# A helical minibinder against the aromatic face of FixK

A phenylalanine on a helix, with another as its next neighbour, was the landmark of this site on FixK, a transcriptional regulator from Chryseobacterium. All structures and outcomes here were predicted by a model rather than measured.

The target, possibly a single domain of the protein: MIIEEALVSFGAEIKEYKAGEIIFREGEFSTFYYQIKEGQIKLNNYTEDGKEFIQNIFSNGHSFGESLLFVDRPYPMNATAIKDSYILRLPKSNFFKSDQGKPGSLPECLSVYGRKNVL

The starting 72-residue minibinder: SPSEEKREIFARAFKAIMRGDEEELEKILDEEEERGDSEVSEYLRIMLSYLKSGDYVSAMKMLRDFYRRFLN

Here is the predicted structure of the unmutated complex.
Amino acid sequence: MIIEEALVSFGAEIKEYKAGEIIFREGEFSTFYYQIKEGQIKLNNYTEDGKEFIQNIFSNGHSFGESLLFVDRPYPMNATAIKDSYILRLPKSNFFKSDQGKPGSLPECLSVYGRKNVL
Amino acid sequence: SPSEEKREIFARAFKAIMRGDEEELEKILDEEEERGDSEVSEYLRIMLSYLKSGDYVSAMKMLRDFYRRFLN
């Protein structure tokens, strides 16, 4: 099983971002986990005189911005699609939900100790 | 500070699991075993077992259980 399928089972959705579209902005607080299914994303800021500063470029399979996900700090940079991109995004709130939304596929209640093969 | 420590462990483990990074998760486990935190180590050991078997859903559920146990 690949991690994408696990994310979908937790309620992740694919969202398309057009080239140049901003995914999150500097100063916003994280509400999603983001992973690139297909495309290319830059992490960037602008100086006061408008010059772009690119910190990172990521492509297929890479996550971005997750270092802020469980920390009470705003994003220090923008995330911008370099080209048309398909992004898996999982709402942070969905991570804490107990069900998978699938009939009969959820294993019995997990114990911290001793349980195996709960898929 | 203990709450901060558990939050840092969680953030690292979350990132490792989302990337399928068994080596990083093993490193976290080794660090916590050396620290002597047997309960944290047990959660990490179970997460690593699920990750090694490719059971990402169960690994993610263990992450959630860790959060609820130590950070909630």

That phenylalanine, target F95, lay between binder helices 1 and 4. From helix 1, binder F10 and F14 met it and target F70, while binder R19 formed a salt bridge with target E66. Helix 4 ran from the target's N-terminal residues to target F96 and K97. Both chains had an F10. At each step, a script made one or more replacements in the template, the best design up to then.

## Helix 1 beside target F70

Step 1, R to L at position 7, was expected to enhance affinity and gave a new template. The arginine had only grazed target F70, and the leucine brushed target F70 and V71. The binder settled differently, with its K15 taking over from R19 in the salt bridge to target E66, its M18 reaching target F95 and its Y56 reaching target M1. Leucine probably suited this nonpolar edge, though the repositioning may have mattered as much.

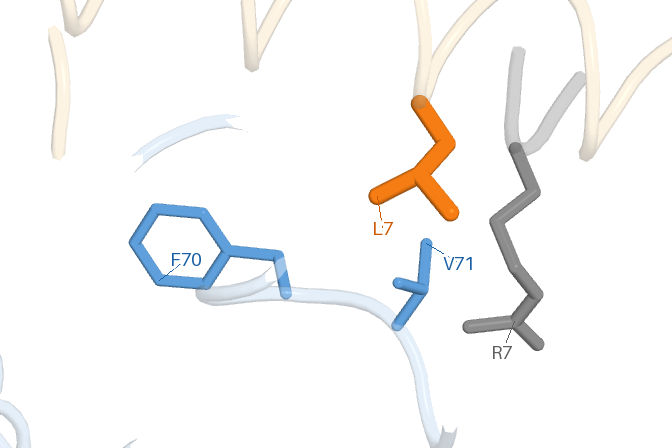
R to L at position 7, with the old side chain gray, the new one orange, and target F70 and V71 blue. Throughout, dashed lines are the polar contacts of just the one model drawn; a bond that most other predictions lack is treated as absent in the text.

Step 2 tried F to M at position 10, and expected affinity fell sharply. The ring had rested against target F70 and F95, whereas methionine kept only F70. The binder moved, and its M18 also left target F95. In this template, a flexible chain apparently could not hold the aromatic cluster as the ring had, and the phenylalanine stayed.

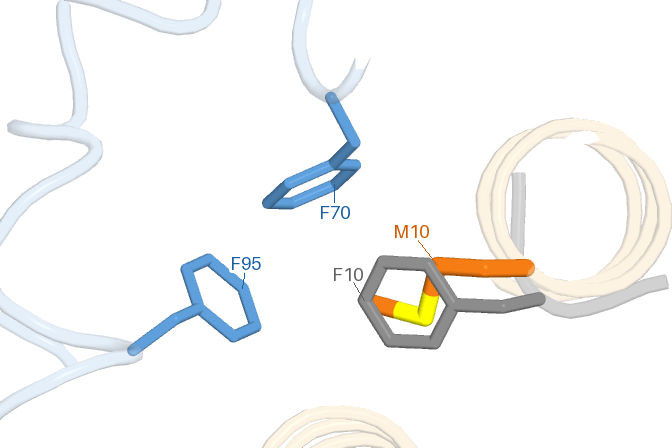
F to M at position 10, beside target F70 and F95.

## The margins on helices 4 and 3

With D to K at position 65, step 3 was expected to reduce affinity and was set aside. Neither side chain held a lasting contact from this spot on helix 4. The binder nevertheless shifted, separating its V57 from target F10 and taking its R64 from target F96 toward target F10. Any effect of the charge reversal was presumably indirect.

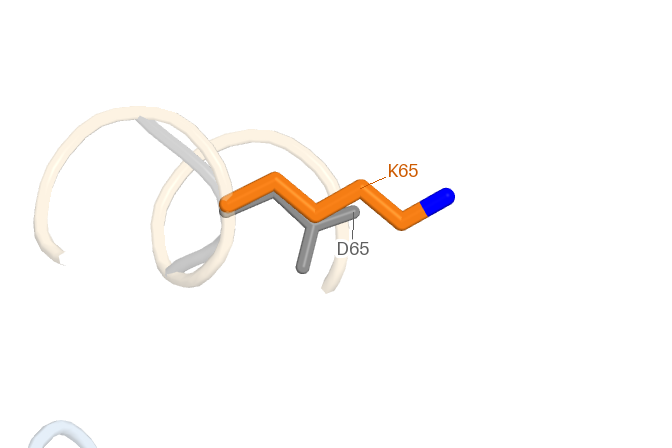
D to K at position 65, with the old binder laid onto the new pose and no target residue near enough to draw.

In step 4, I to V at position 46 left expected affinity about the same. The valine, on helix 3, met target V112, where isoleucine had lacked a regular partner. That contact brought no evident benefit, and the template kept isoleucine.

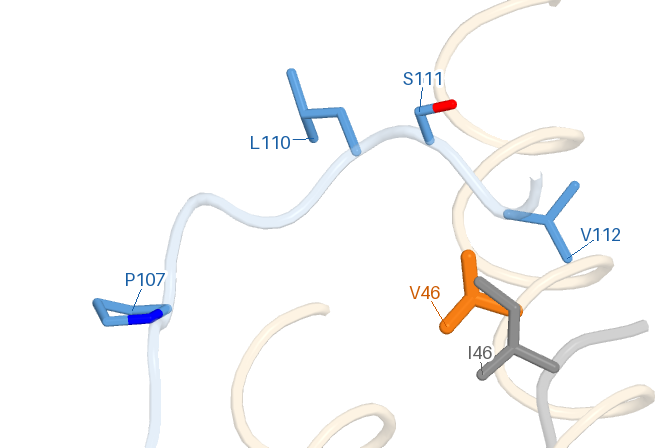
I to V at position 46, near target P107, L110, S111 and V112.

## The middle of helix 1 and the flank of helix 3

Step 5 made the replacement F to I at position 14, which was expected to reduce affinity severely. The phenylalanine had nestled among target Y33, L69, F70 and F95, and without it the binder could not be placed reliably. A shorter, branched side chain probably could not span that pocket as a flat ring did. The ring was retained.

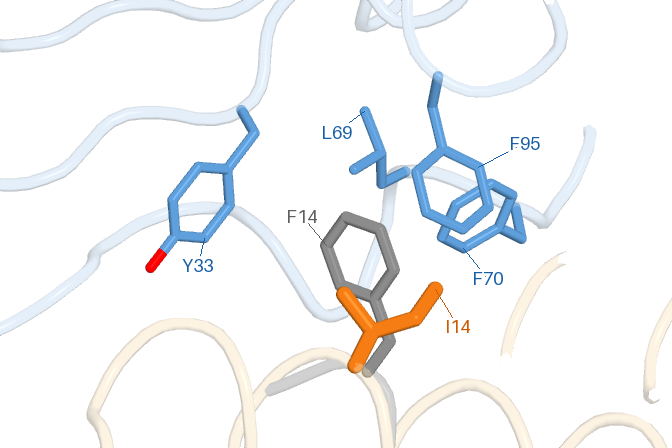
F to I at position 14, laid onto the earlier pose among target Y33, L69, F70 and F95.

No appreciable change in affinity was expected from step 6, S to T at position 38. Neither small hydroxyl residue engaged the target from helix 3. Binder V57 and K61 picked up target G101 to no clear advantage, so the template stood.

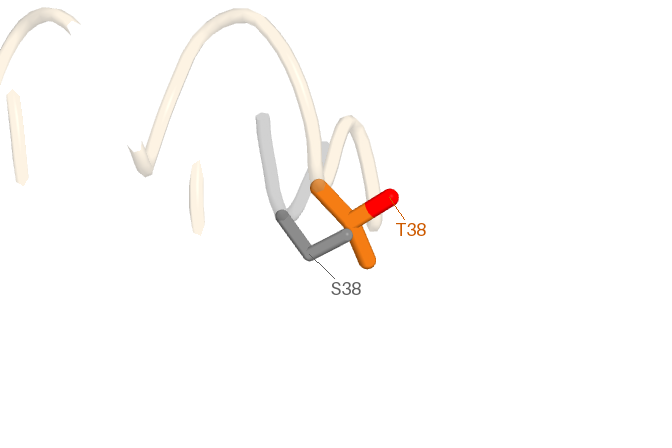
S to T at position 38, with no target residue close enough to show.

Step 7, K to M at position 15, was expected to enhance affinity and was carried forward. Methionine still lay against target E66 but gave up the lysine's salt bridge, which binder R19 resumed. As the binder adjusted, its M18 left target F95 for target I2, adding a hydrogen bond between their backbones. Helix 1 seemed better served with a nonpolar chain here and the charge pairing one turn along.

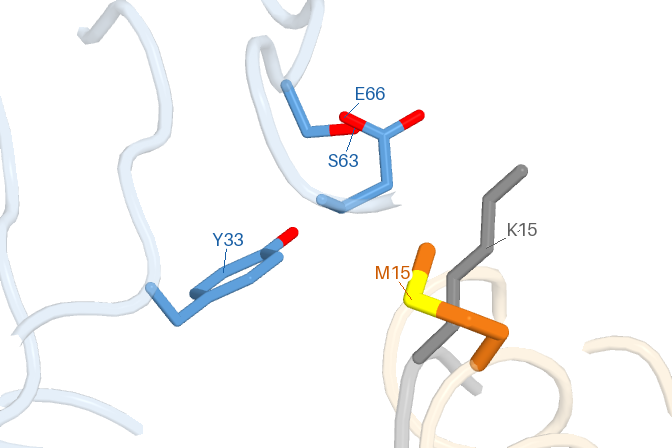
K to M at position 15, with target Y33, S63 and E66.

## Either side of target F95

Step 8 combined R to E at position 64, D to N at position 65 and R to Y at position 68. Expected affinity dropped steeply, and none was kept. In the template, binder R64 had lain against target F10 and F95, while binder R68 hydrogen-bonded to the backbone of target N94, F95 and F96. Binder D65 had had no regular partner. The variant found no dependable binding position. Losing the arginines, good donors to backbone carbonyls, was a plausible cause, but no single replacement could be blamed.

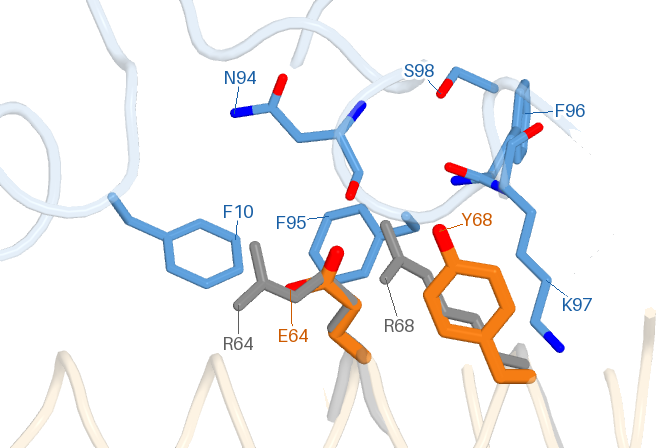
R to Y at position 68 and R to E at position 64, laid onto the earlier pose by target F10 and N94 through S98.

For step 9, F to W at position 10, a large reduction in affinity was expected, so phenylalanine remained. Tryptophan reached the same target residues, F70 and F95, but the binder moved and its R68 lost the hydrogen bond to the backbone of target N94. The bulkier ring may have disturbed the fit, although the contacts hardly explained so large a loss.

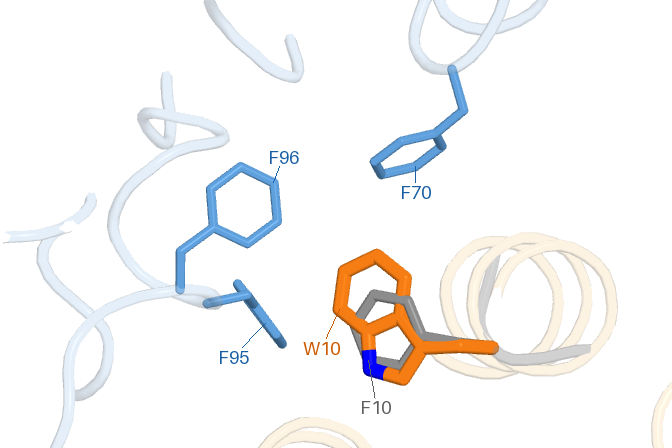
F to W at position 10, with the old binder laid onto the new pose near target F70, F95 and F96.

## Helix 4 around target F10

M to V at position 60, in step 10, was expected to reduce affinity and was not adopted. Methionine had stretched between target I2 and F10, while valine touched only the latter. Valine may have been too short for the space, and its branching next to the backbone is also unfavorable in a helix.

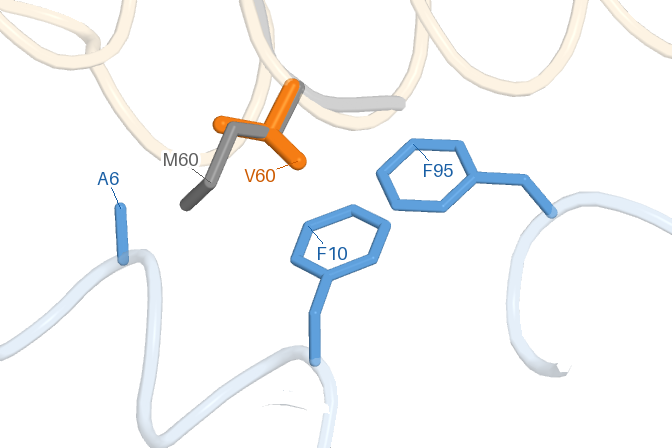
M to V at position 60, with the old binder laid onto the new pose by target A6, F10 and F95.

Step 11 introduced K to L at position 61 and lowered expected affinity, leaving the template as it was. Both side chains leaned on target F10, so the contacts offered no explanation. Perhaps lysine suited a partly exposed position, with its stem against the ring and its charge in water.

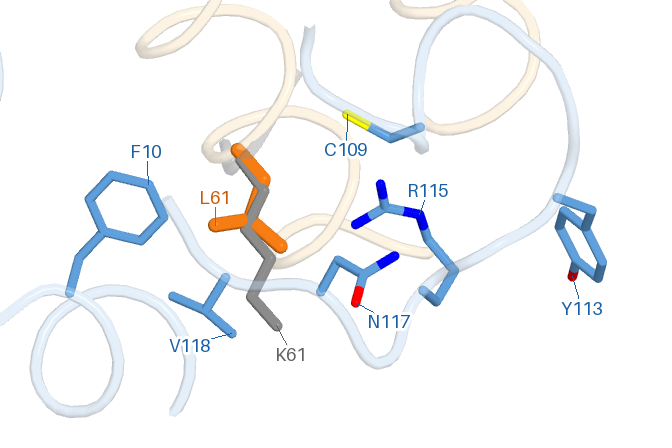
K to L at position 61, with target F10, C109, Y113, R115, N117 and V118.

Step 12, R to Q at position 64, was expected to reduce affinity, and arginine stayed. Glutamine preserved the contacts with target F10 and F95 and even hydrogen-bonded to the latter's backbone. The binder shifted, however, with its M18 and M60 leaving target I2 and M18 meeting target L7. The arginine's length or charge may have supplied something that a neutral amide could not.

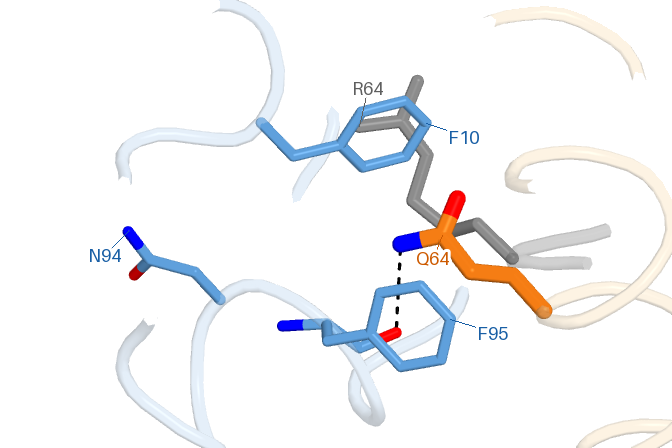
R to Q at position 64, among target F10, N94 and F95.

In step 13, R to K at position 64 was expected to reduce affinity greatly and was discarded. Lysine held target F10 but lost target F95, with the same rearrangement around target I2 as glutamine had produced. Positive charge alone was evidently insufficient. The two variants suggested that reaching target F95 mattered, and that arginine's long stem and flat guanidinium did it best.

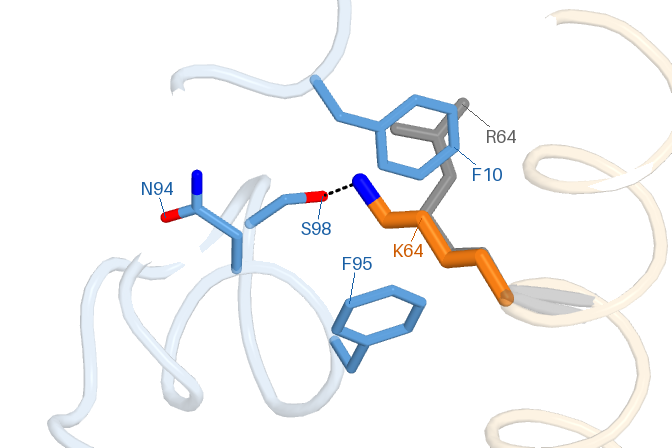
R to K at position 64, with the old binder laid onto the new pose beside target F10, N94, F95 and S98.

Step 14 brought V to L at position 57, an expected gain in affinity that made it the template. Valine had touched target A6, whereas the longer leucine reached target S9 and F10, probably covering that helix more fully. Binder M18 moved to target L7 and binder M60 to target I3. Both gave up target I2, which argued against that loss alone explaining the preceding setbacks.

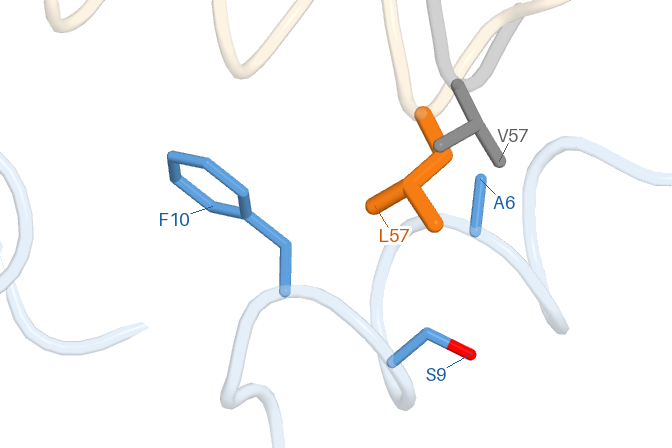
V to L at position 57, against target A6, S9 and F10.

## Across helices 1 and 4

Step 15 joined M to V at position 18, M to L at position 60 and D to R at position 65. Together they were expected to enhance affinity, and all entered the template. Binder V18 kept target Y33 but released L7, and binder L60 kept target F10 but released I3, A6 and L7. Binder R65 lay against target P107, where the aspartate had only skimmed target G104.

Meanwhile binder A11 gained target F70, binder F14 gained target L90, and binder L63 gained target F95. Trimming the methionines may have let the central surfaces close together, though the credit could not be divided among the replacements.

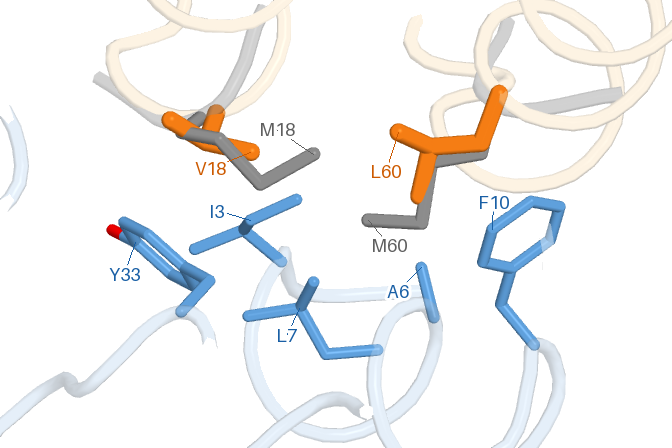
M to L at position 60 and M to V at position 18, with target I3, A6, L7, F10 and Y33.

Step 16 comprised Y to D at position 56, L to A at position 60 and R to Y at position 64. A large loss of affinity was expected, and the set was dropped. Binder Y56 had covered target I2 and I3, binder L60 had met target F10, and binder R64 had touched target F10 and F95 while hydrogen-bonding to N94. No trustworthy arrangement emerged for the variant. A charge beside the isoleucines, a gap at the alanine and the missing arginine could each have contributed.

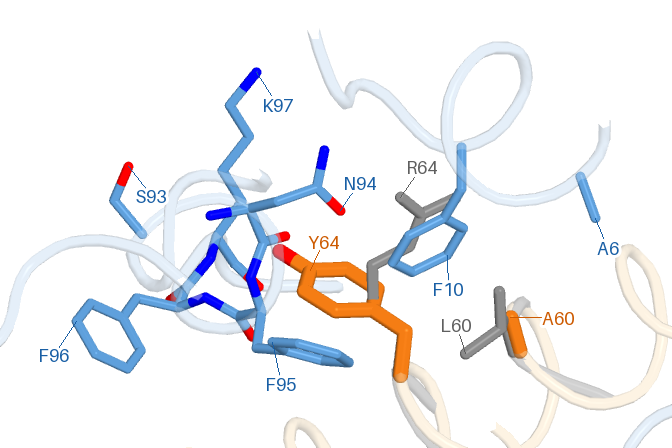
R to Y at position 64 and L to A at position 60, laid onto the earlier pose near target A6, F10 and S93 through K97.

Step 17 applied F to M at position 10 to the current template, and expected affinity was essentially unchanged. Unlike in step 2, methionine maintained the ring's contacts with both target F70 and F95, although binder V18 lost target Y33 and binder R65 lost target P107. Tolerance of methionine thus seemed to depend on the surrounding interface. The template kept phenylalanine.

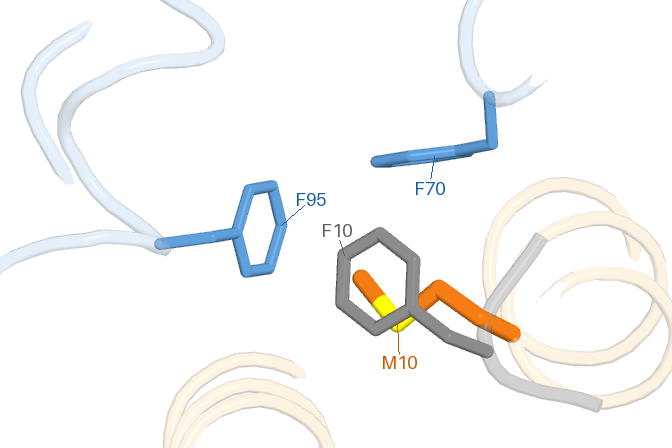
F to M at position 10, with target F70 and F95.

In step 18, F to A at position 10, M to I at position 62 and R to G at position 65 were together expected to reduce affinity substantially, and none was retained. Alanine fell short of target F70 and F95, and positions 62 and 65 both let go of target P107. Binder R64 and R68 also lost hydrogen bonds around target N94 and F95. Lost nonpolar contact was a likely cause, perhaps compounded by glycine loosening helix 4.

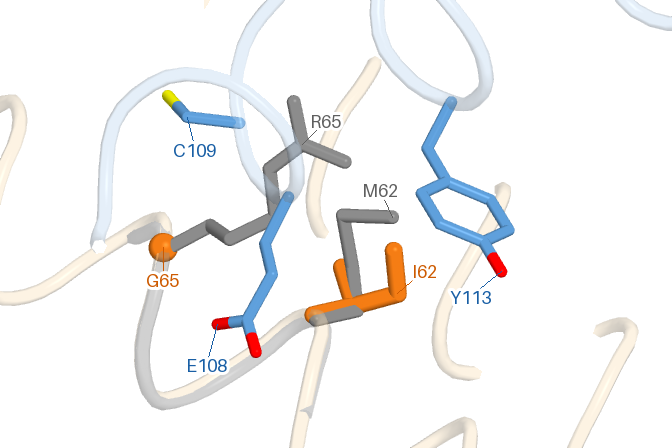
M to I at position 62 and R to G at position 65, with the old binder laid onto the new pose near target E108, C109 and Y113.

Step 19 made L to R at position 7, M to L at position 15 and L to P at position 60. Expected affinity was much reduced, so the template held. Position 7 still grazed target F70, position 15 still met target Y33 and E66, and proline added target A6 and S9 to the leucine's contact with target F10. Yet the binder shifted, parting its F14 from target L69, its Y43 from target L106 and its L57 from target F10. Proline inside helix 4 was a natural suspect, but the set also undid step 1.

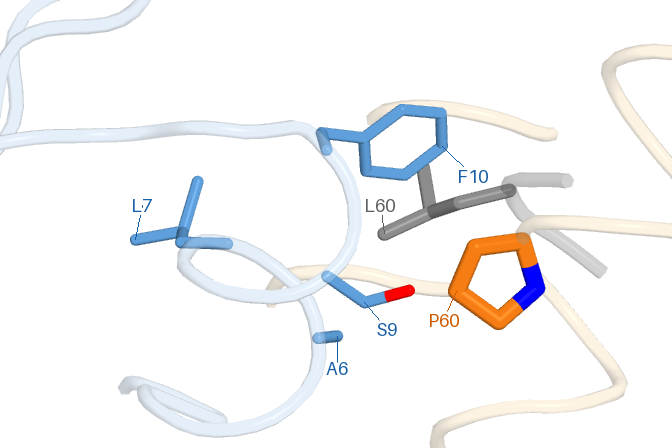
L to P at position 60, beside target A6, L7, S9 and F10.

## The whole interface

The best design was the template from step 15, carrying L7, M15, V18, L57, L60 and R65. Its predicted affinity was far better than that of the start, and its interface was modelled with confidence.

Its sequence: SPSEEKLEIFARAFMAIVRGDEEELEKILDEEEERGDSEVSEYLRIMLSYLKSGDYLSALKMLRRFYRRFLN

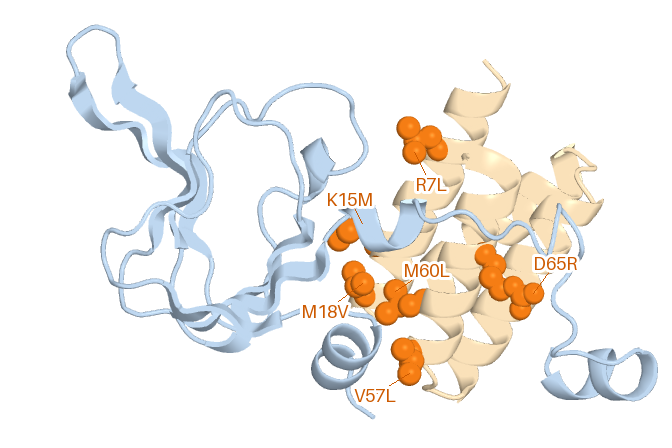
The final complex, with the target pale blue, the binder pale orange and the side chains that differ from the start as orange spheres.

On binder helix 1, the predictions favored phenylalanine at position 14, in the pocket of target Y33, L69, F70, L90 and F95, and at position 10, where methionine was tolerated in only one setting. Around these they preferred leucine at position 7 and methionine at position 15, leaving binder R19 to pair with target E66.

On binder helix 4, they favored leucine at position 57, leucine or methionine at position 60 and lysine at position 61, all gathered around target F10. Arginine was preferred at position 64, between target F10 and F95. The best design also kept binder Y56 over target I2 and I3, binder M62 and R65 against target P107, and binder R68 bonded to the backbone of target N94 and F95, though none of these was tested in isolation.

The predictions argued against isoleucine at binder position 14, tryptophan at 10, valine at 60, leucine at 61, glutamine or lysine at 64 and lysine at 65. They also disfavored combinations that stripped side chains from the aromatic cluster or put proline or glycine into helix 4.